# An antibody Fv against a Cytophagales thioredoxin domain

The starting design is an antibody Fv that sits across two helices and an adjoining loop of its target, a thioredoxin domain-containing protein from Cytophagales.

Target sequence: MQNRVLYFTSPGCSVCKVLKPKVKSLVEARYPNLEWREINIAEEREIAAQYSVFTVPVLIIELEGKEYVRLIRAFSLDEVQEKTDRIYSLLFEN

Starting design: VH: QVQLVESGGGLVKPGGSLRLSCAASGFNFSKSNMTWIRQAPGQGLEWVSYITYNGNKKYYADSVKGRFTISRDNAKNSLFLQMNSLRVEDTAVYYCARVKYRGWLLVWGQGTTVTVSS VL: DIQMTQSPSSLSASVGDRVTITCRASQSIYKYLNWYQQKPGKAPKLLIYAASKLQSGVPSRFSGSGSGTDFTLTISSLQPEDFATYYCQQNDNPSQMTFGQGTRLEIK

Predicted complex (target, then binder):
């Protein structure tokens, strides 16, 4: 079972390119128990289909193999932080 | 009762090696991030190294990077610090500590003393 | 790298005094700031977490305040057992945590 942040992107997504370094930096700095995985939906089509991801950017947070957060296209760093703080404390503070 | 017990400290010459151990009990070690903190004689607290609960991520202070290796054995509730190429400035009391997930250090061991001297 | 600067470095006070120790971060750390007490020959002990939350078993004369870059530890009425060294520690980046240099509180 893995605890991870899945970031779905594609080569033609300019929003993804701007957002990625900001979100990745936030996750790596404040949530060390979450593994970062970037998924290019043009290259990893089976994984994108498995998660039902058909547009980008998408950020998914899995804890112990279960999806808890799905943010699609228009999301902010504040929203990522707020949602991640909530679920992270549920699993790791007990 | 929650407890951390360090061992493996001692006197060693510069360039030598030591392996510190930290035995944990009374909490779920395999779900806890762990850290080593040191304190030189008469000085403040200095962070040394950090390891995630599953051992997948390891972090080091610049002063020890390349010389120290943190590891853990979750089956044995044990944390380790392998210290190579020791220097006089590594002389300190070494504490292991349980990191609560938001990063405060709730439980500390009593420390083990490392002295690096010729 | 987030640097933590404590003030003062040392402080003399009498039993019953109100004592204030400050900690400044080199960048905003929101409320990810913890305070520890250390007595000679002993491991540090957590007093305050998340800037202002009192750890279980810590006397209510201890309080913490602040957010962003400026933080304060206050002891409202100093007791004989409070003579110790106090450290702040940031956990905005928990895998690269840093401590202030410490504040030694001595009996006058």
């Amino acid at each position: 079972m893995q605890n991870r942040v899945l970031y779905f992107t594609s080569p033609g997504c300019s929003v993804c390119k701007v957002l990625k370094p900001k979100v990745k930096s936030l996750v790596e700095a404040r949530y060390p128990n979450l593994e970062w995985r970037e998924i290019n939906i043009a290259e990893e089509r089976e994984i994108a289909a498995q998660y039902s991801v058909f547009t980008v950017p998408v950020l998914i947070i899995e804890l112990e193999g279960k999806e808890y957060v799905r943010l699609i296209r228009a999301f902010s760093l504040d929203e990522v932080q707020e949602k991640t703080d909530r679920i992270y404390s549920l699993l790791f503070e007990n | 009762q929650v407890q951390l017990v360090e061992s493996g400290g001692g006197l060693v010459k510069p360039g030598g090696s030591l392996r510190l151990s930290c035995a944990a009990s009374g909490f779920n070690f395999s779900k806890s991030n762990m850290t080593w903190i040191r304190q030189a004689p008469g000085q403040g607290l200095e962070w040394v190294s950090y390891i995630t609960y599953n051992g997948n991520k390891k972090y080091y202070a610049d002063s020890v990077k390349g010389r120290f290796t943190i590891s853990r054995d979750n089956a044995k509730n044990s944390l380790f610090l392998q210290m190579n190429s020791l220097r006089v400035e590594d002389t300190a009391v070494y504490y292991c500590a349980r990191v609560k997930y938001r990063g405060w250090l709730l439980v500390w061991g009593q420390g083990t003393t490392v002295t690096v001297s010729s | 790298d987030i640097q933590m600067t404590q003030s003062p470095s040392s402080l003399s006070a009498s039993v019953g005094d109100r004592v204030t120790i400050t900690c400044r971060a080199s960048q905003s750390i929101y409320k990810y700031l913890n305070w520890y007490q250390q007595k000679p020959g002993k491991a540090p002990k957590l007093l305050i977490y998340a800037a202002s939350k009192l750890q279980s078993g810590v006397p209510s004369r201890f309080s913490g305040s602040g957010s962003g870059t400026d933080f304060t530890l206050t002891i409202s009425s100093l007791q004989p057992e409070d003579f110790a060294t106090y450290y702040c520690q940031q956990n905005d980046n928990p895998s690269q945590m840093t401590f202030g240099q410490g504040t030694r509180l001595e009996i006058k």

Residues are numbered sequentially along each chain, not by an antibody convention. Heavy-chain CDR-H1 and CDR-H2 meet the target loop at Pro32, Asn33 and Leu34, while CDR-H3 lies against the end of the target's last helix, around Tyr88 and Phe92. Light-chain CDR-L3 covers target Ala29 and Arg30 at the end of another helix, and CDR-L1 reaches target Asp85.

The structures and outcomes here are all computational, predicted by a model rather than measured in an assay. Each step is compared with the reference, the best design up to that point.

## Step 1: heavy-chain Phe33, Val50, Ala54 and Phe101

The heavy chain takes phenylalanine in place of Asn33, valine in place of Tyr50, alanine in place of Asn54 and phenylalanine in place of Tyr101. In the reference, Asn33 hydrogen-bonds to the target's own Asn33, Tyr50 rests on target Pro32, Asn54 grazes target Glu35, and Tyr101 lies against target Tyr88, Phe92 and Glu93.

The calculation disfavors the set and finds no reliable pose. No single substitution can be blamed.

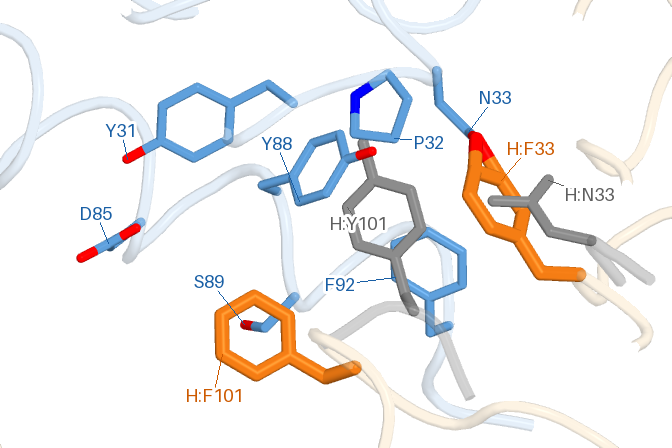
Heavy-chain Phe33 and Phe101 near target Pro32, Asn33, Tyr88 and Phe92, with old side chains gray, new ones orange and target residues blue. Throughout, dashed lines are the polar contacts of just the one model drawn; only those that persist from model to model count as bonds in the text.

## Step 2: heavy-chain Phe101

Phenylalanine in place of heavy-chain Tyr101, alone this time, removes the hydroxyl from the CDR-H3 ring that touches target Tyr88, Phe92 and Glu93.

The model sees little difference, and the reference stays. Phenylalanine contacts target Tyr88, Ser89 and Glu93, so the hydroxyl appears dispensable.

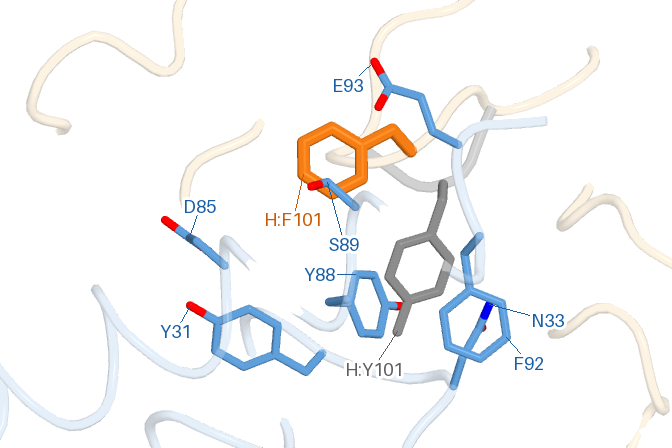
Phenylalanine in place of heavy-chain Tyr101, with target Tyr88, Ser89, Phe92 and Glu93.

## Step 3: heavy-chain His50 and Leu53, light-chain Ile92 and Ser93

The heavy chain receives histidine in place of Tyr50, which touches target Pro32, and leucine in place of Tyr53, which hydrogen-bonds to target Asn3 and leans on target Asn33 and Phe92. The light chain receives isoleucine in place of Asp92, the salt-bridge partner of target Arg30, and serine in place of Asn93, which touches target Ala29.

By the model, this design is less likely to bind, and it is dropped. Its placement is too uncertain to show which substitution matters.

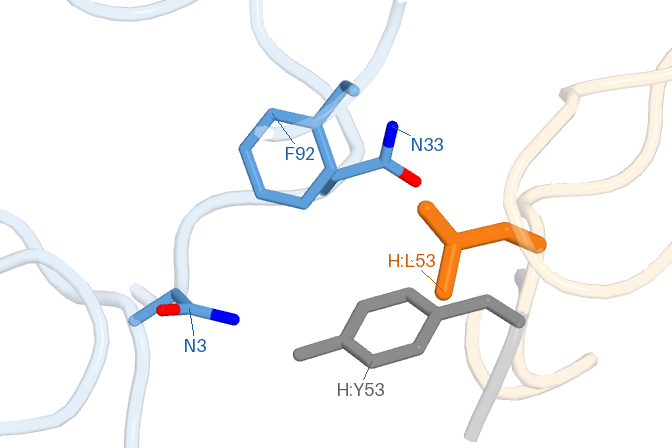
Leucine in place of heavy-chain Tyr53, with target Asn3, Asn33 and Phe92.

## Step 4: heavy-chain Lys53

Lysine in place of heavy-chain Tyr53 puts a flexible, charged side chain where the CDR-H2 ring meets target Asn3, Asn33 and Phe92.

The substitution is disfavored by the calculation, with no dependable pose. Lysine probably cannot reproduce tyrosine's combination of a flat packing face and a fixed hydroxyl.

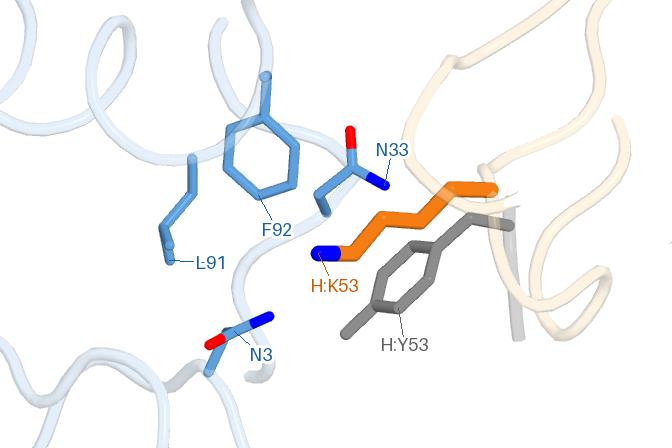
Lysine in place of heavy-chain Tyr53, with target Asn3, Asn33, Leu91 and Phe92.

## Step 5: light-chain Val94

In CDR-L3, valine goes in place of light-chain Pro94, which sits against target Arg30 and Pro32.

The calculation favors it, and this becomes the reference. Valine keeps the contact with target Pro32 and makes a backbone-to-backbone hydrogen bond with target Ala29. The likely advantage here is the amide hydrogen that proline lacks. Meanwhile, target Asp85 changes hydrogen-bond partners, from light-chain Tyr32 to heavy-chain Tyr101.

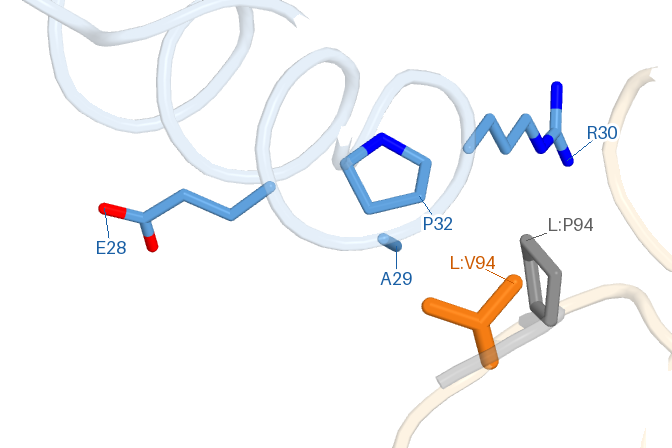
Valine in place of light-chain Pro94, with target Ala29, Arg30 and Pro32.

## Step 6: heavy-chain Asn101

Next is asparagine in place of heavy-chain Tyr101, which now hydrogen-bonds to the side chain and backbone of target Asp85 and touches target Tyr88, Ser89 and Glu93.

The prediction is essentially unchanged, so tyrosine stays. Asparagine contacts target Tyr88 and Phe92, heavy-chain Tyr53 leaves that phenylalanine, and light-chain Tyr32 recovers target Asp85. Even the ring seems optional, perhaps because neighbors compensate.

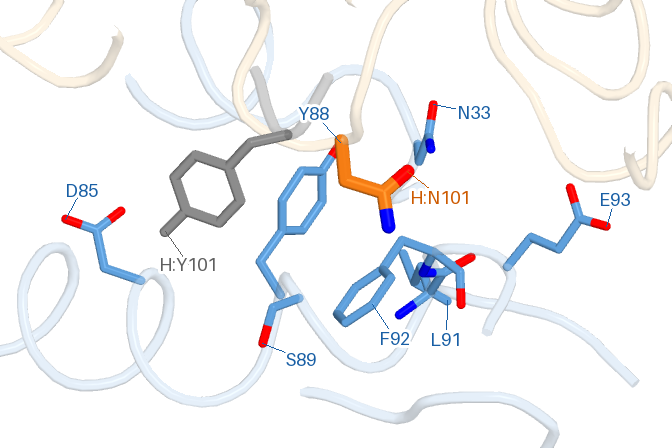
Asparagine in place of heavy-chain Tyr101, with target Asp85, Tyr88 and Phe92.

## Step 7: heavy-chain Ser33, Lys50, Ile52 and Asn101

The heavy chain takes serine in place of Asn33, lysine in place of Tyr50, isoleucine in place of Thr52 and asparagine in place of Tyr101. Asn33 bonds to target Asn33, Tyr50 and Thr52 touch target Pro32, and Tyr101 spans target Asp85, Tyr88, Ser89 and Glu93.

This combination is less likely to bind, by the model, which cannot place it with confidence. Since asparagine at 101 is tolerated alone, suspicion falls on the substitutions facing the target loop.

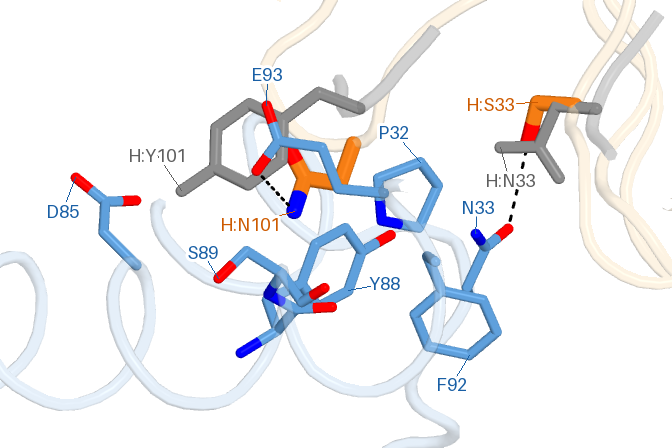
Heavy-chain Ser33 and Asn101, with target Pro32, Asn33, Asp85 and Tyr88.

## Step 8: heavy-chain Gln52

Glutamine in place of heavy-chain Thr52 lengthens a CDR-H2 side chain that rests on target Pro32.

The calculation strongly disfavors it and yields no trustworthy pose. A plausible reading is that compact threonine fits against the proline, whereas glutamine crowds the loop.

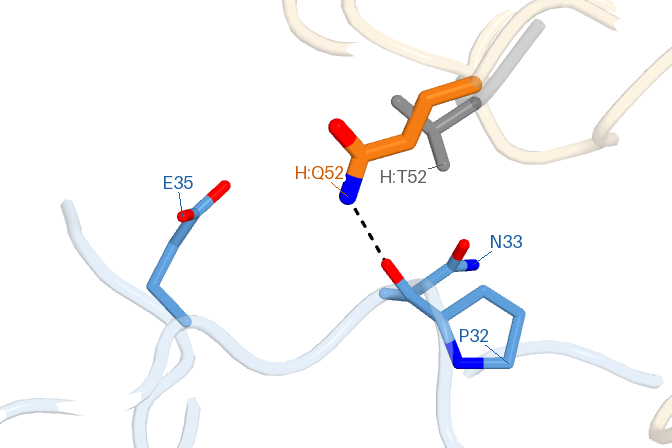
Glutamine in place of heavy-chain Thr52, with target Pro32, Asn33 and Glu35.

## Step 9: light-chain Tyr92

Tyrosine in place of light-chain Asp92 removes the CDR-L3 carboxylate that forms a salt bridge with target Arg30.

By the model, the design is much more likely to bind, and it becomes the reference. Tyrosine lies against target Ala29 and Arg30, the light-chain backbone at 91 and 92 hydrogen-bonds to the arginine, and light-chain Val94 touches it too. Heavy-chain Tyr101 and Arg102 give up their bonds to target Asp85. An exposed salt bridge competes with water, so covering the arginine with a ring while bonding to it through the backbone is probably the better arrangement.

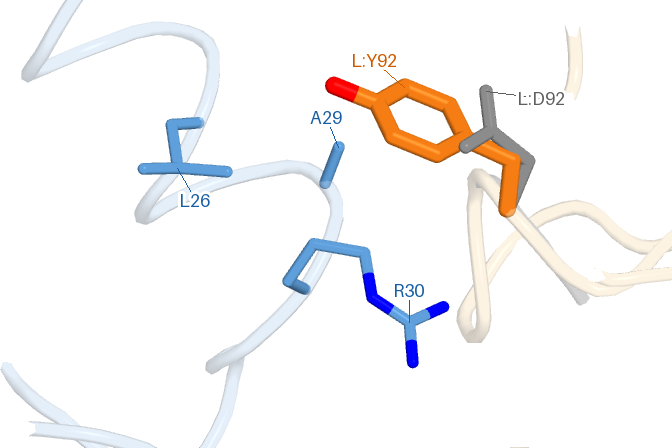
Tyrosine in place of light-chain Asp92, with target Leu26, Ala29 and Arg30.

## Step 10: light-chain Pro94

Proline in place of light-chain Val94 restores the original residue. The valine bonds to the backbone of target Ala29 and touches target Arg30 and Pro32.

The reversal is heavily disfavored by the calculation. Proline contacts target Ala29 and Pro32, but the backbone bond disappears and light-chain Tyr92 loses Ala29. New contacts from light-chain Asn93 and heavy-chain Tyr101 do not compensate. In this loop, the bond may help seat the tyrosine.

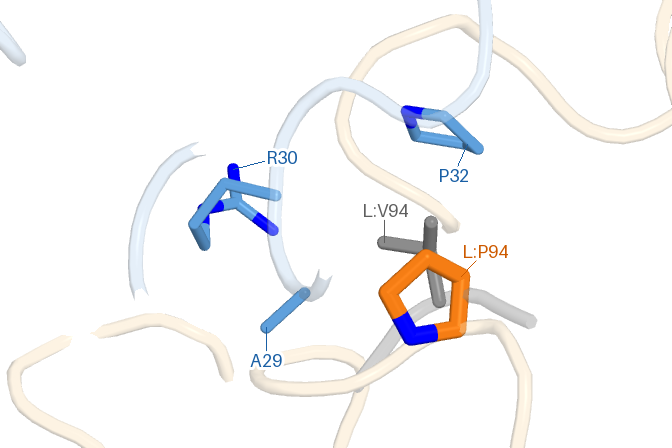
Proline in place of light-chain Val94, with target Ala29, Arg30 and Pro32.

## Step 11: heavy-chain Lys102

Lysine in place of heavy-chain Arg102 keeps the charge at a CDR-H3 position that only brushes target Arg30.

The calculation has no real preference, and arginine stays. Lysine touches target Glu93. In the heavy chain, Trp104 reaches target Arg30 and Tyr88, Tyr101 trades target Ser89 for a bond to target Asn33, and Tyr50 leaves target Pro32. These shifts apparently cancel.

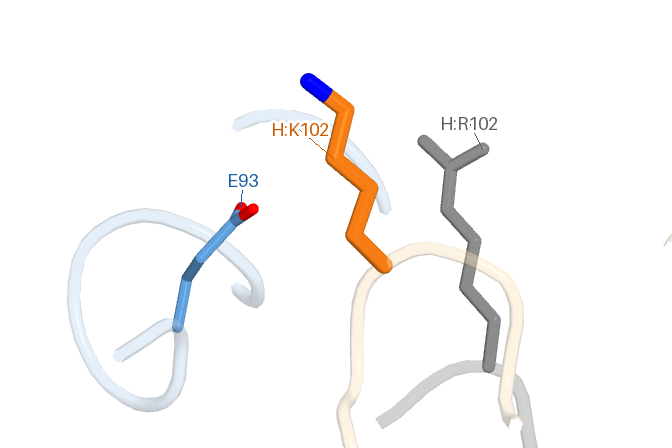
Lysine in place of heavy-chain Arg102 near target Glu93, with the old binder laid onto the new pose.

## Step 12: light-chain Ile97

Isoleucine goes in place of light-chain Met97, a CDR-L3 residue with no persistent target contact.

This is favored by the calculation and carried forward. Isoleucine makes no lasting contact either, and heavy-chain Tyr50 loses target Pro32, so the contacts do not explain the gain. The branched side chain might steady the loop.

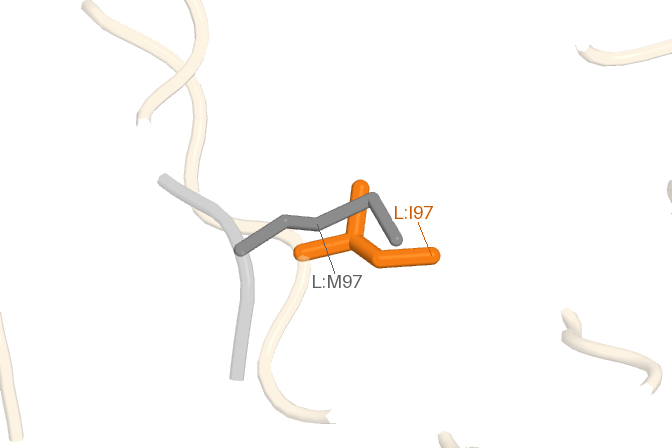
Isoleucine in place of light-chain Met97, with no target residue close enough to draw.

## Step 13: heavy-chain Glu53

Glutamate in place of heavy-chain Tyr53 brings a negative charge to the position that bonds to target Asn3 and lies against target Asn33 and Phe92.

The model makes this design far less likely to bind. Glutamate loses the hydrogen bond and hardly reaches the other residues. The disturbance spreads: light-chain Tyr32 switches from target Gln81 to Asp85, and light-chain Tyr92 leaves target Ala29. With both charges disfavored here, the missing tyrosine is the likelier cause.

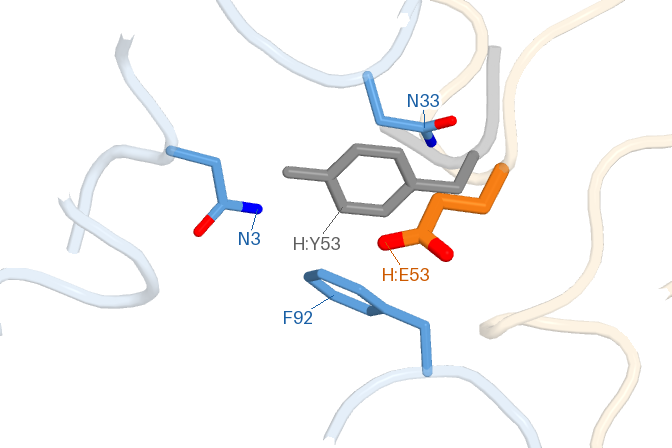
Glutamate in place of heavy-chain Tyr53, with target Asn3, Asn33 and Phe92.

## Step 14: light-chain Pro94, with Ile97 present

Proline goes in place of light-chain Val94 in the current reference, where valine still bonds to target Ala29 and touches target Arg30 and Pro32.

Again the calculation strongly disfavors it. Proline keeps the packing but not the backbone bond. In the light chain, Tyr92 loses target Ala29, Asn91 loses its bond to target Arg30, and Tyr32 moves its bond from target Gln81 to Arg30. Isoleucine at 97 evidently does not accommodate the proline.

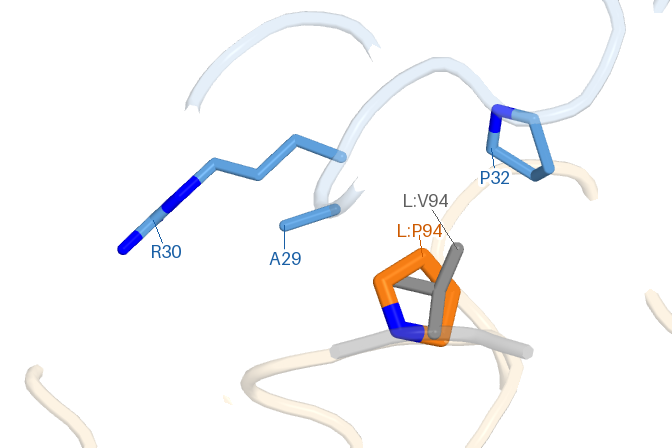
Proline in place of light-chain Val94 in the Ile97 design, with target Ala29, Arg30 and Pro32.

## Step 15: light-chain Ala32

Alanine in place of light-chain Tyr32 removes a CDR-L1 ring that lies on target Arg30 and hydrogen-bonds to target Gln81.

Binding is much less likely, by the model. Alanine scarcely reaches the arginine, and light-chain Tyr92 again loses target Ala29. The two tyrosines probably support each other around Arg30.

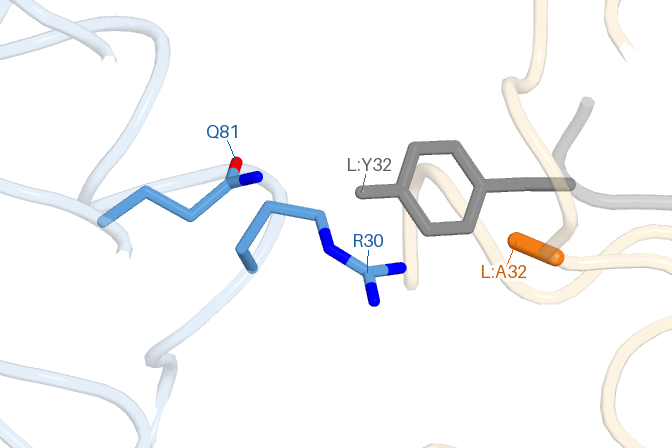
Alanine in place of light-chain Tyr32, with target Arg30 and Gln81.

## Step 16: heavy-chain Gly100 and Pro104, light-chain Trp92 and Pro94

The heavy chain takes glycine in place of Lys100, which grazes target Glu93, and proline in place of Trp104, which has no stable contact. The light chain takes tryptophan in place of Tyr92, which covers target Ala29 and Arg30, and proline in place of Val94, which bonds to target Ala29 and touches target Arg30 and Pro32.

The calculation favors the combination, making it the reference. Light-chain Trp92 keeps the tyrosine's packing and backbone bond, and Pro94 touches target Ala29 and Pro32. Heavy-chain Gly100 and Pro104 make no steady contact, but heavy-chain Arg102 gains a backbone bond to target Arg30, and heavy-chain Lys31 reaches target Phe92. The larger ring may hold Ala29 without valine's help, or CDR-H3 may be reshaped. No substitution can be credited separately.

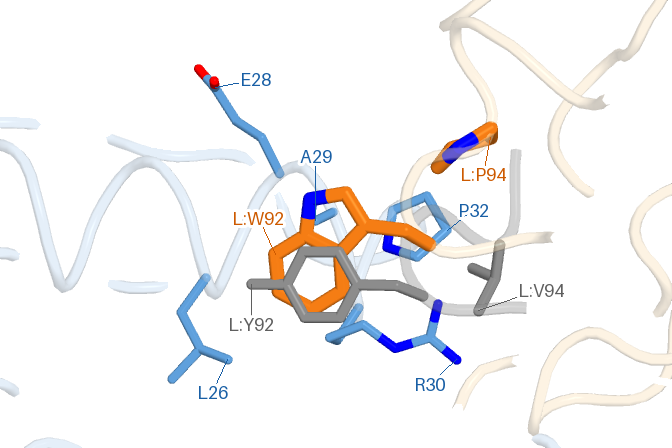
Light-chain Trp92 and Pro94, with target Leu26, Ala29, Arg30 and Pro32.

## The resulting design

The design from step 16 is the best overall. It differs from the start by heavy-chain Gly100 and Pro104 and light-chain Trp92 and Ile97. By the model, it is far more likely to bind than the starting design, and its interface is confidently predicted.

Final design: VH: QVQLVESGGGLVKPGGSLRLSCAASGFNFSKSNMTWIRQAPGQGLEWVSYITYNGNKKYYADSVKGRFTISRDNAKNSLFLQMNSLRVEDTAVYYCARVGYRGPLLVWGQGTTVTVSS VL: DIQMTQSPSSLSASVGDRVTITCRASQSIYKYLNWYQQKPGKAPKLLIYAASKLQSGVPSRFSGSGSGTDFTLTISSLQPEDFATYYCQQNWNPSQITFGQGTRLEIK

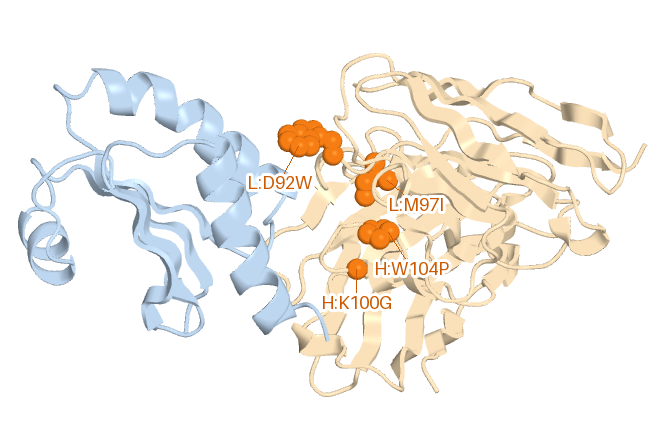
The final complex, with the target pale blue, the binder pale orange and side chains that differ from the start as orange spheres.

## What this target wants from a binder

Around target Ala29 and Arg30, the predictions favor aromatic packing and backbone hydrogen bonds over the original salt bridge. That means tyrosine or tryptophan at light-chain 92, and tyrosine at light-chain 32, which also reaches target Gln81. Light-chain 94 depends on context: valine is preferred as a single substitution, and proline is carried forward only alongside light-chain Trp92 and the altered CDR-H3. Isoleucine is favored over methionine at light-chain 97, despite making no steady contact.

At the target's Pro32 loop, the predictions favor keeping compact threonine at heavy-chain 52 and tyrosine at heavy-chain 53, which also meets target Asn3 and Phe92. Heavy-chain Asn33 and Lys57 supply hydrogen bonds there in both the starting and final interfaces, though neither is tested alone. Heavy-chain 101 and 102 tolerate the substitutions tried singly.

The predictions argue against glutamine at heavy-chain 52, either charge at heavy-chain 53, trimming light-chain Tyr32 to alanine, and placing proline at light-chain 94 while tyrosine occupies 92.